Target, a bacterial 2Fe-2S ferredoxin-type domain-containing protein: MFGWSCGIQMLTPIHFNGERRSVEADQQSPLLYALRHQLQSKGTRFGCGSGHCGACHVSLNGRAVASCDTPLGSVANQTVETVEHLVASQVGAVVRQSFIDVQAAQCGYCINGILVSVIVMFQQTLQPDQDRVLAALDRHLCRCGAHSRIIKAVDLAKQRLAMLNSQVPVDA

Starting binder, a 115-residue nanobody: QLQLVESGGGLVQAGGSMRLSCAASRNIGNYLVGWHRQAPGKQRELVAKILLELTIYADSVKGRFTISRDNTKNTVYLQMNSLKVEDTAVYYCAAYDFTTKKSYWGQGTQVTVSS

Here is the predicted structure of the unmutated complex.
Amino acid sequence: MFGWSCGIQMLTPIHFNGERRSVEADQQSPLLYALRHQLQSKGTRFGCGSGHCGACHVSLNGRAVASCDTPLGSVANQTVETVEHLVASQVGAVVRQSFIDVQAAQCGYCINGILVSVIVMFQQTLQPDQDRVLAALDRHLCRCGAHSRIIKAVDLAKQRLAMLNSQVPVDA
Amino acid sequence: QLQLVESGGGLVQAGGSMRLSCAASRNIGNYLVGWHRQAPGKQRELVAKILLELTIYADSVKGRFTISRDNTKNTVYLQMNSLKVEDTAVYYCAAYDFTTKKSYWGQGTQVTVSS
Repeated sequence: MFGWSCGIQMLTPIHFNGERRSVEADQQSPLLYALRHQLQSKGTRFGCGSGHCGACHVSLNGRAVASCDTPLGSVANQTVETVEHLVASQVGAVVRQSFIDVQAAQCGYCINGILVSVIVMFQQTLQPDQDRVLAALDRHLCRCGAHSRIIKAVDLAKQRLAMLNSQVPVDA
Repeated sequence: QLQLVESGGGLVQAGGSMRLSCAASRNIGNYLVGWHRQAPGKQRELVAKILLELTIYADSVKGRFTISRDNTKNTVYLQMNSLKVEDTAVYYCAAYDFTTKKSYWGQGTQVTVSS
């Protein structure tokens, strides 16, 4: 007879925000709960609970995923980065400041998930085309009316990253 | 409208240090700011850039020069250490406004490194 059921606590090693960590929890529990409760990520937020909104997004091996819909066991030995870590990176700092400068952060609830998706996109390419930008934003359900400002913030970040990494003189 | 005034240049012996300043007439905290130099008979070249806290350096000055800024004084600095004769040039401060897409240049300051 089966002596065990779902819910067995297991040690799951992950590379969390640049450090090796281990989480002891049910392998089928959502990654979000481990992030908030054992790893103390306060920037990763619960949204709809079904993976249809972006508030819980994190980077998994450089891909934006919904942590509320990601089993803890599935990220064993993988790299997980939350918004707090991503915004400290070179690309992330430019993205975050660009959102601030165009006042795209008026809805504080959803903005962290949007930042994750945008930073991950820029980590893949510093010059994303329109289709890549729209795909990065597709899963974010921001109801605050800041959509046009978010697009402007992404465009500003794109310009800043292009000019910063160029070898041409500032005067072009 | 934006004015940039470089200062701090002069004569220095090889191996010495010097700090250049670029004073802006208004807040440039969100601008891309750079130092460029032009040696006699050469084209103007990038020395260093700063945007927010992010810095980029030309390979010829990495490890010797440091760009920094003080937004409370609207000033950008270039700390130059371990100076070489080949660093002799007129040094220009430049700033780019992403909002208006306009560039601004200072008048330059002479740096002369003697052996």

The site comprised two helical stretches of the target, around Q90–V102 and L156–N165, and the tail from S166 to A172. The binder initially set CDR2 against the helices, CDR3 around target M163, and framework residues H36 and W105 against the tail. Numbering is sequential along each chain and follows no antibody scheme. All structures and outcomes here were computed, and none was measured.

Trial 1 made F98L in CDR3, where the phenylalanine had rested against target L156, Q159, R160 and M163. With this mutation, predicted affinity fell sharply. The variant could not be placed reliably on the target. Leucine is also hydrophobic, so the ring's breadth or flat shape probably mattered for covering this helix face.

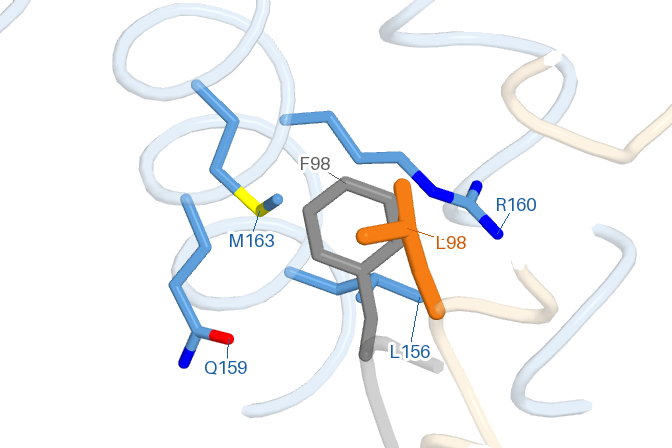
F98L beside target L156, Q159, R160 and M163, with the old side chain gray, the new one orange and target residues blue. The close-ups each come from a single predicted structure, whose polar contacts are dashed; only those that persist from model to model count as bonds in the text.

Trial 2 combined L32Y, L51V and I56T. In CDR1, L32 had touched target M163 and V170; in CDR2, L51 had met target R160 and L164, and I56 had also met L164. The binder bearing these mutations was predicted to fall far short of the incumbent, still the starting design. No dependable pose emerged. Crowding near M163 or thinner cover over L164 was plausible, but the causes could not be separated.

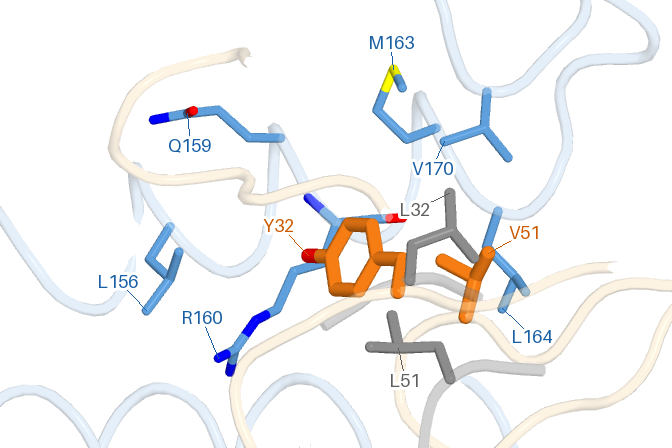
L32Y and L51V, overlaid on the earlier pose, near target R160, M163, L164 and V170.

Trial 3 made L52Q, I56L and Y96D. Binder L52 had contacted target Q97, I56 target L164, and Y96, in CDR3, target M163 and V170. The prediction flagged a possible large affinity loss. The binding geometry was unresolved. A carboxylate beside methionine and valine seemed a poor exchange for a ring, though either partner mutation could have contributed.

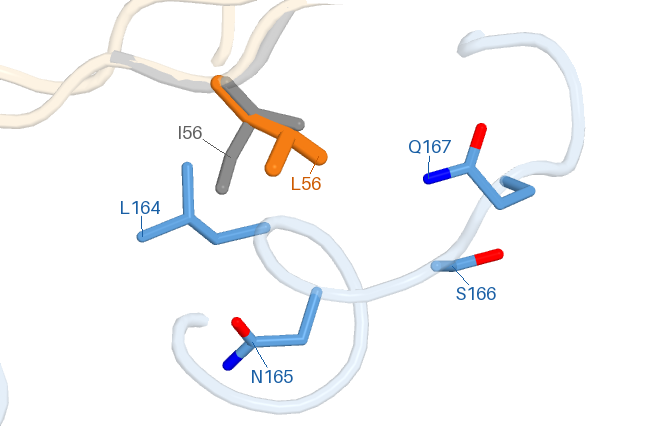
I56L, overlaid on the earlier pose, near target L164, N165, S166 and Q167.

Trial 4 introduced T99L at a CDR3 position with no consistent target contact. Modelled affinity held about steady, and the incumbent stayed. The leucine reached target L156, while binder L51 lost its contact with target L164. One hydrophobic contact may simply have offset another.

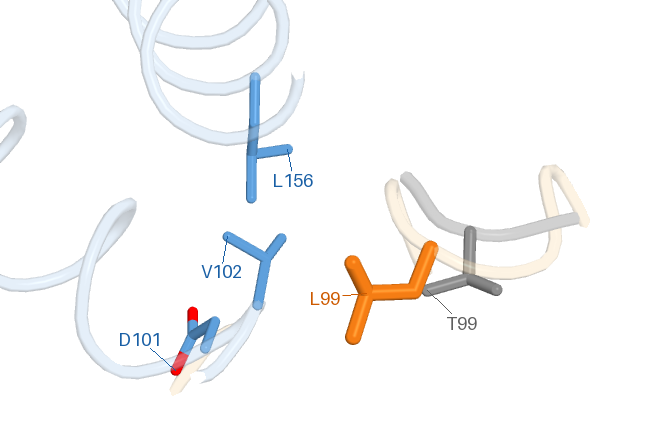
T99L with target D101, V102 and L156.

Trial 5 made I56R in CDR2, where isoleucine had lain against target L164. The binder bearing I56R outperformed the incumbent in the prediction and replaced it. Arginine kept the L164 contact and added a hydrogen bond to target N165, although binder W105 lost its bond to target D171. The likely advantage was a side chain with a nonpolar stem to cover the leucine and a polar tip to reach the asparagine.

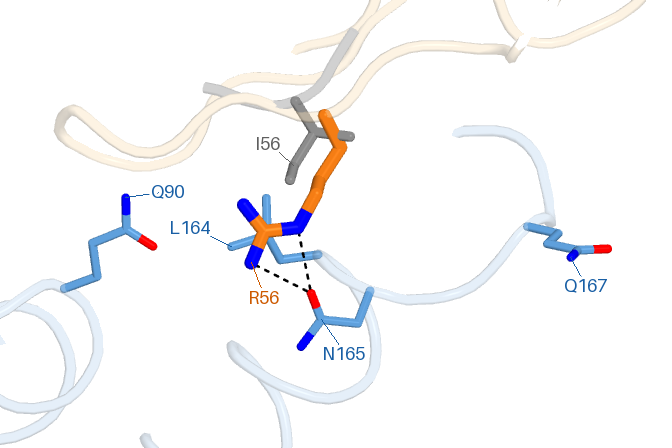
I56R with target Q90, L164, N165 and Q167.

Trial 6 added N30S, Y31D and T99L. In CDR1, N30 had hydrogen-bonded to target D101, whereas binder Y31 and T99 had no regular partners. The prediction flagged a possible affinity gain, and all three were carried forward with I56R. S30 retained the D101 bond and gained a backbone hydrogen bond with target R160. D31 made no lasting contact, and L99 only grazed target D101, V102 and L156. The smaller serine may have let the loop settle closer, but its contribution was not isolated.

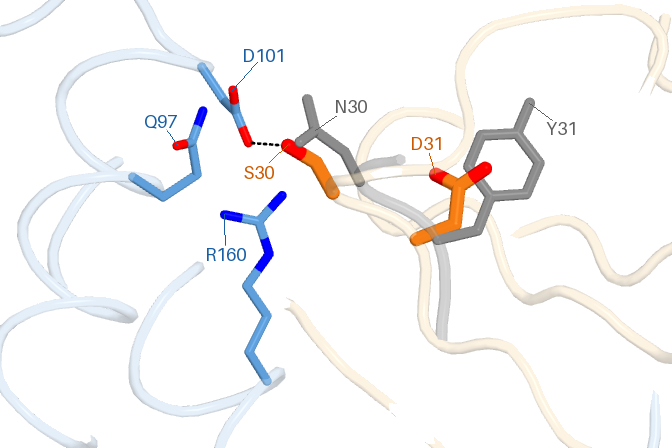
N30S and Y31D with target Q97, D101 and R160.

Trial 7 made Y96W, enlarging the ring that had sat against target M163 and V170. Computed affinity was essentially unchanged, and tyrosine was kept. Tryptophan held on to M163 and touched target D171 in place of V170. The position apparently had room for a larger aromatic but gained nothing from it.

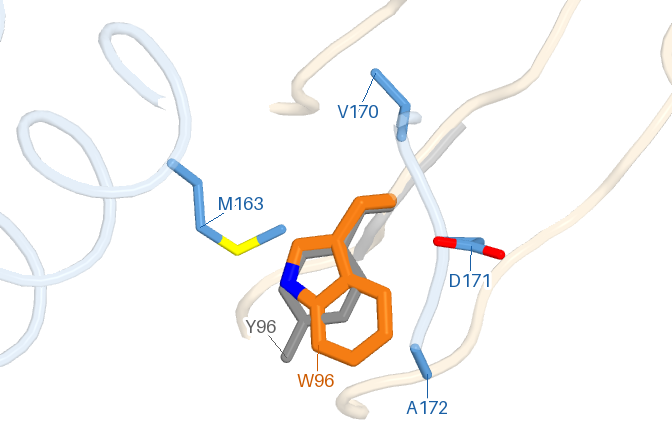
Y96W with target M163, V170, D171 and A172.

Trial 8 combined K49G, L54R and Y96I. In CDR2, K49 had hydrogen-bonded to the backbone of target M163, L164 and S166, with a further bond to S166 and packing against L164. Binder L54 had touched target Q90 and L164, and Y96 target M163 and V170. The variant was predicted to underperform the incumbent badly. It had no trustworthy placement. Glycine could not have supplied the lysine's side-chain bonds, a plausible cause, but two packing residues had changed as well.

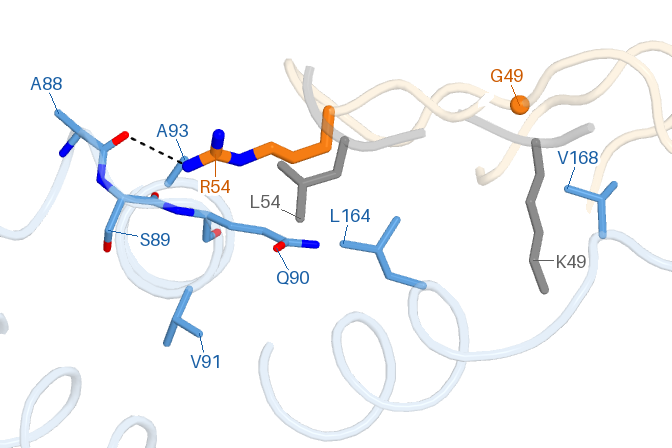
L54R and K49G with target A88–V91, A93, L164 and V168.

Trial 9 made L52F, Y96K and F98Y. In the incumbent, L52 lay against target A93, V94 and Q97, Y96 against target M163 and V170, and F98 along the target helix from L156 to M163. A possible steep loss of affinity was flagged in the model. New contacts could not be assigned with confidence. Adding a charge and a hydroxyl around M163 may have spoiled a largely nonpolar patch, though no single mutation could be blamed.

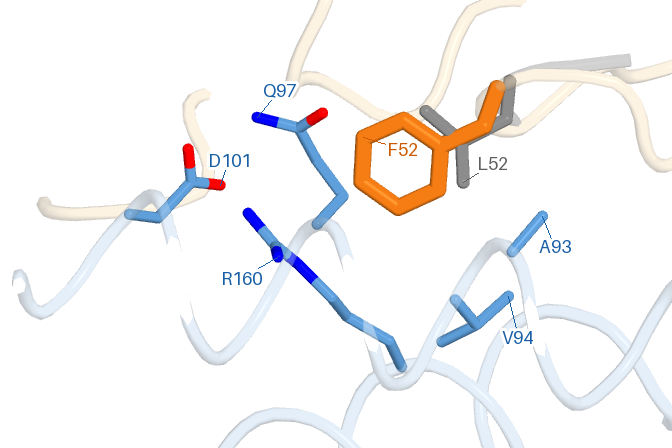
L52F with target A93, V94, Q97, D101 and R160.

Trial 10 made Y96F, removing the hydroxyl from the ring beside target M163 and V170. Predicted affinity stayed level, and the mutation was not retained. Phenylalanine kept M163 but not V170, and binder K101 gained a hydrogen bond to target Q159. Together with Y96W, this suggested that a ring against the methionine mattered more than the hydroxyl.

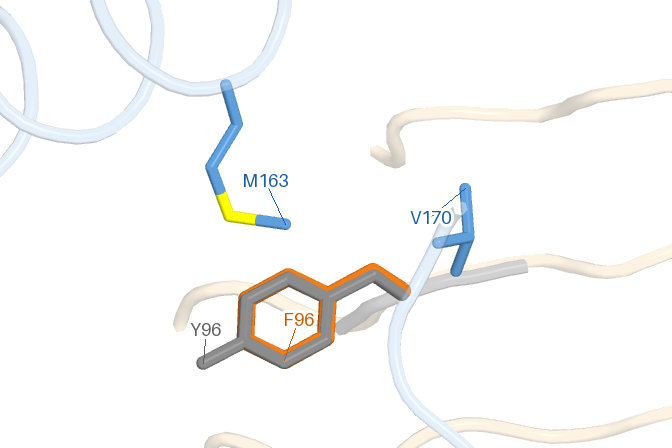
Y96F with target M163 and V170.

Trial 11 combined S30D, L51Y and L99Y. Binder S30 had bonded to target D101 and R160, L51 had leaned on that same arginine, and L99 had brushed target D101, V102 and L156. The binder bearing them did far worse than the incumbent in the prediction. Its position on the target was uncertain. Repulsion between the new aspartate and D101 was one possible reason, and crowding by the tyrosines another.

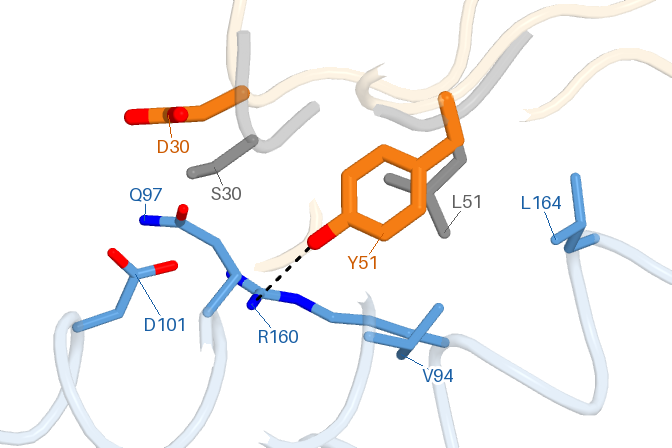
L51Y and S30D with target V94, Q97, D101, R160 and L164.

Trial 12 made L52T, where leucine had covered target A93, V94 and Q97. The prediction flagged a possible major loss of affinity. Threonine touched the same residues, and binder L51 even gained a contact with V94, so the contacts did not explain the drop. A short, partly polar side chain may have buried this helix surface less well.

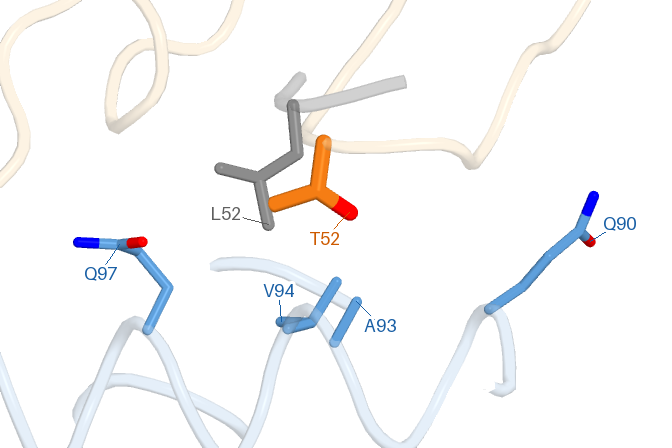
L52T with target Q90, A93, V94 and Q97.

Trial 13 made K49Q, replacing the lysine bonded to the backbone of target M163, L164 and S166. With this change, expected affinity dropped steeply. Glutamine kept backbone bonds to L164 and S166 but not M163, and the binder shifted. Binder L32 and H36 picked up target V168, and L46 met target Q167; meanwhile H36 left target P169, and R56 left target L164 and N165. Lysine's charged amine probably suited the carbonyls exposed at the helix end, anchoring the pose better than a neutral amide could.

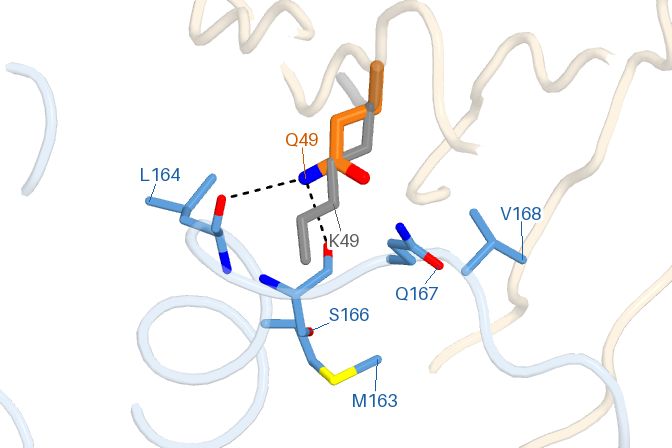
K49Q with target M163, L164, S166, Q167 and V168.

Trial 14 combined Y96F, T100R and K102R in CDR3. Of the old residues, only Y96 had consistently touched the target, at M163 and V170. The binder bearing these mutations was predicted to perform like the incumbent, which stayed. F96 again contacted M163 alone, and neither arginine found a stable partner, presumably because both lay outside the interface.

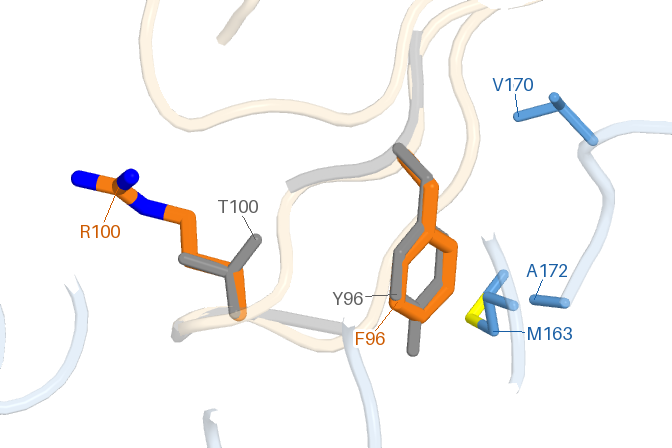
Y96F and T100R with target M163, V170 and A172.

Trial 15 made L54R alone, at the CDR2 leucine that had touched target Q90 and L164. The model flagged a possible large fall in affinity. Arginine kept both contacts and added a hydrogen bond to the Q90 backbone, so the contacts alone gave no explanation. Partly burying a charge between the helices may have cost more than the bond returned. This mutation could also have contributed to the result of trial 8.

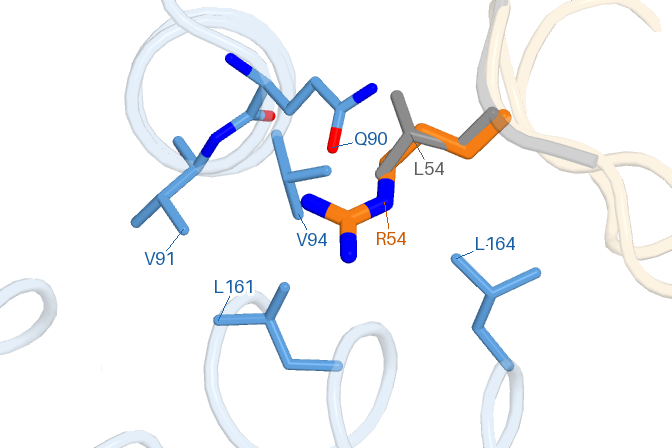
L54R with target Q90, V91, V94, L161 and L164.

Trial 16 made L52F alone, at the leucine facing target A93, V94 and Q97. Computed affinity barely moved, and leucine remained. The ring kept Q97 and traded A93 and V94 for target R160, while binder R56 gained a hydrogen bond to target Q90. Set beside L52T, this suggested a need for hydrophobic bulk more than an exact shape. It also pointed to Y96K, F98Y or the combination as the trouble in trial 9.

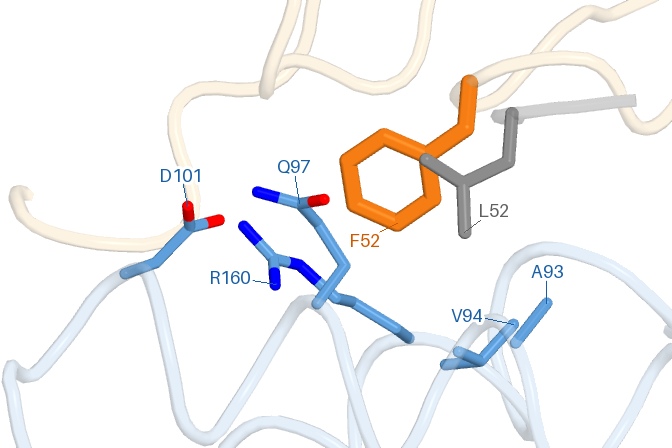
L52F with target A93, V94, Q97, D101 and R160.

Trial 17 combined S30G, K49L and R56Y. Binder S30 had bonded to target D101 and R160, K49 to the end of the target helix, and R56 to target N165 while lying against L164. The variant was predicted to trail the incumbent by a wide margin. No reliable complex was obtained. Loss of the lysine's amine was a reasonable suspect given K49Q, but the other mutations also altered hydrogen-bonding side chains.

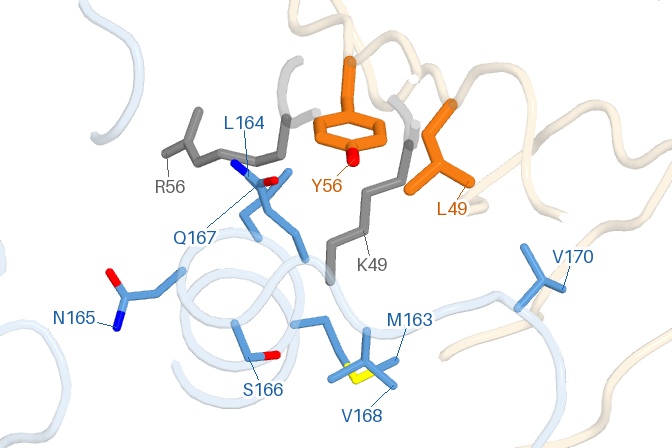
K49L and R56Y with target M163–V168 and V170.

The best design overall came from trial 6 and carried N30S, Y31D, I56R and T99L. It was predicted to be far better than the start, with moderate confidence in its modelled interface.

Final sequence: QLQLVESGGGLVQAGGSMRLSCAASRNIGSDLVGWHRQAPGKQRELVAKILLELTRYADSVKGRFTISRDNTKNTVYLQMNSLKVEDTAVYYCAAYDFLTKKSYWGQGTQVTVSS

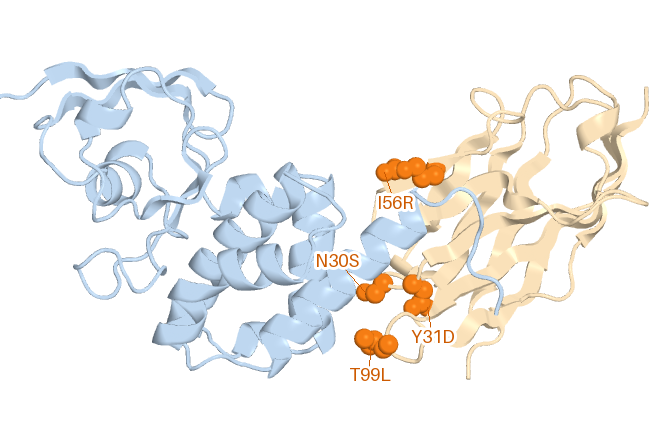
The whole final complex, with the target pale blue, the binder pale orange and side chains that differ from the start as orange spheres.

For this target, the predictions favored hydrophobic cover over the helices, held by well-placed polar groups. On the binder, that meant phenylalanine at 98 along target L156–M163, leucine at 54 against target Q90 and L164, and leucine or phenylalanine at 52 beside target Q97. At 96, tyrosine, phenylalanine and tryptophan served about equally against target M163. Binder L32 and L51 also lined the interface but were never varied alone.

The favored polar residues were lysine at 49, bonded to the target backbone at the helix end, and arginine at 56, spanning target L164 and N165. Serine at 30, facing target D101 and R160, was supported only together with D31 and L99. The predictions argued against shrinking F98 to leucine, shortening L52 to threonine, neutralizing K49 with glutamine or placing arginine at 54, even where such a mutation added contacts.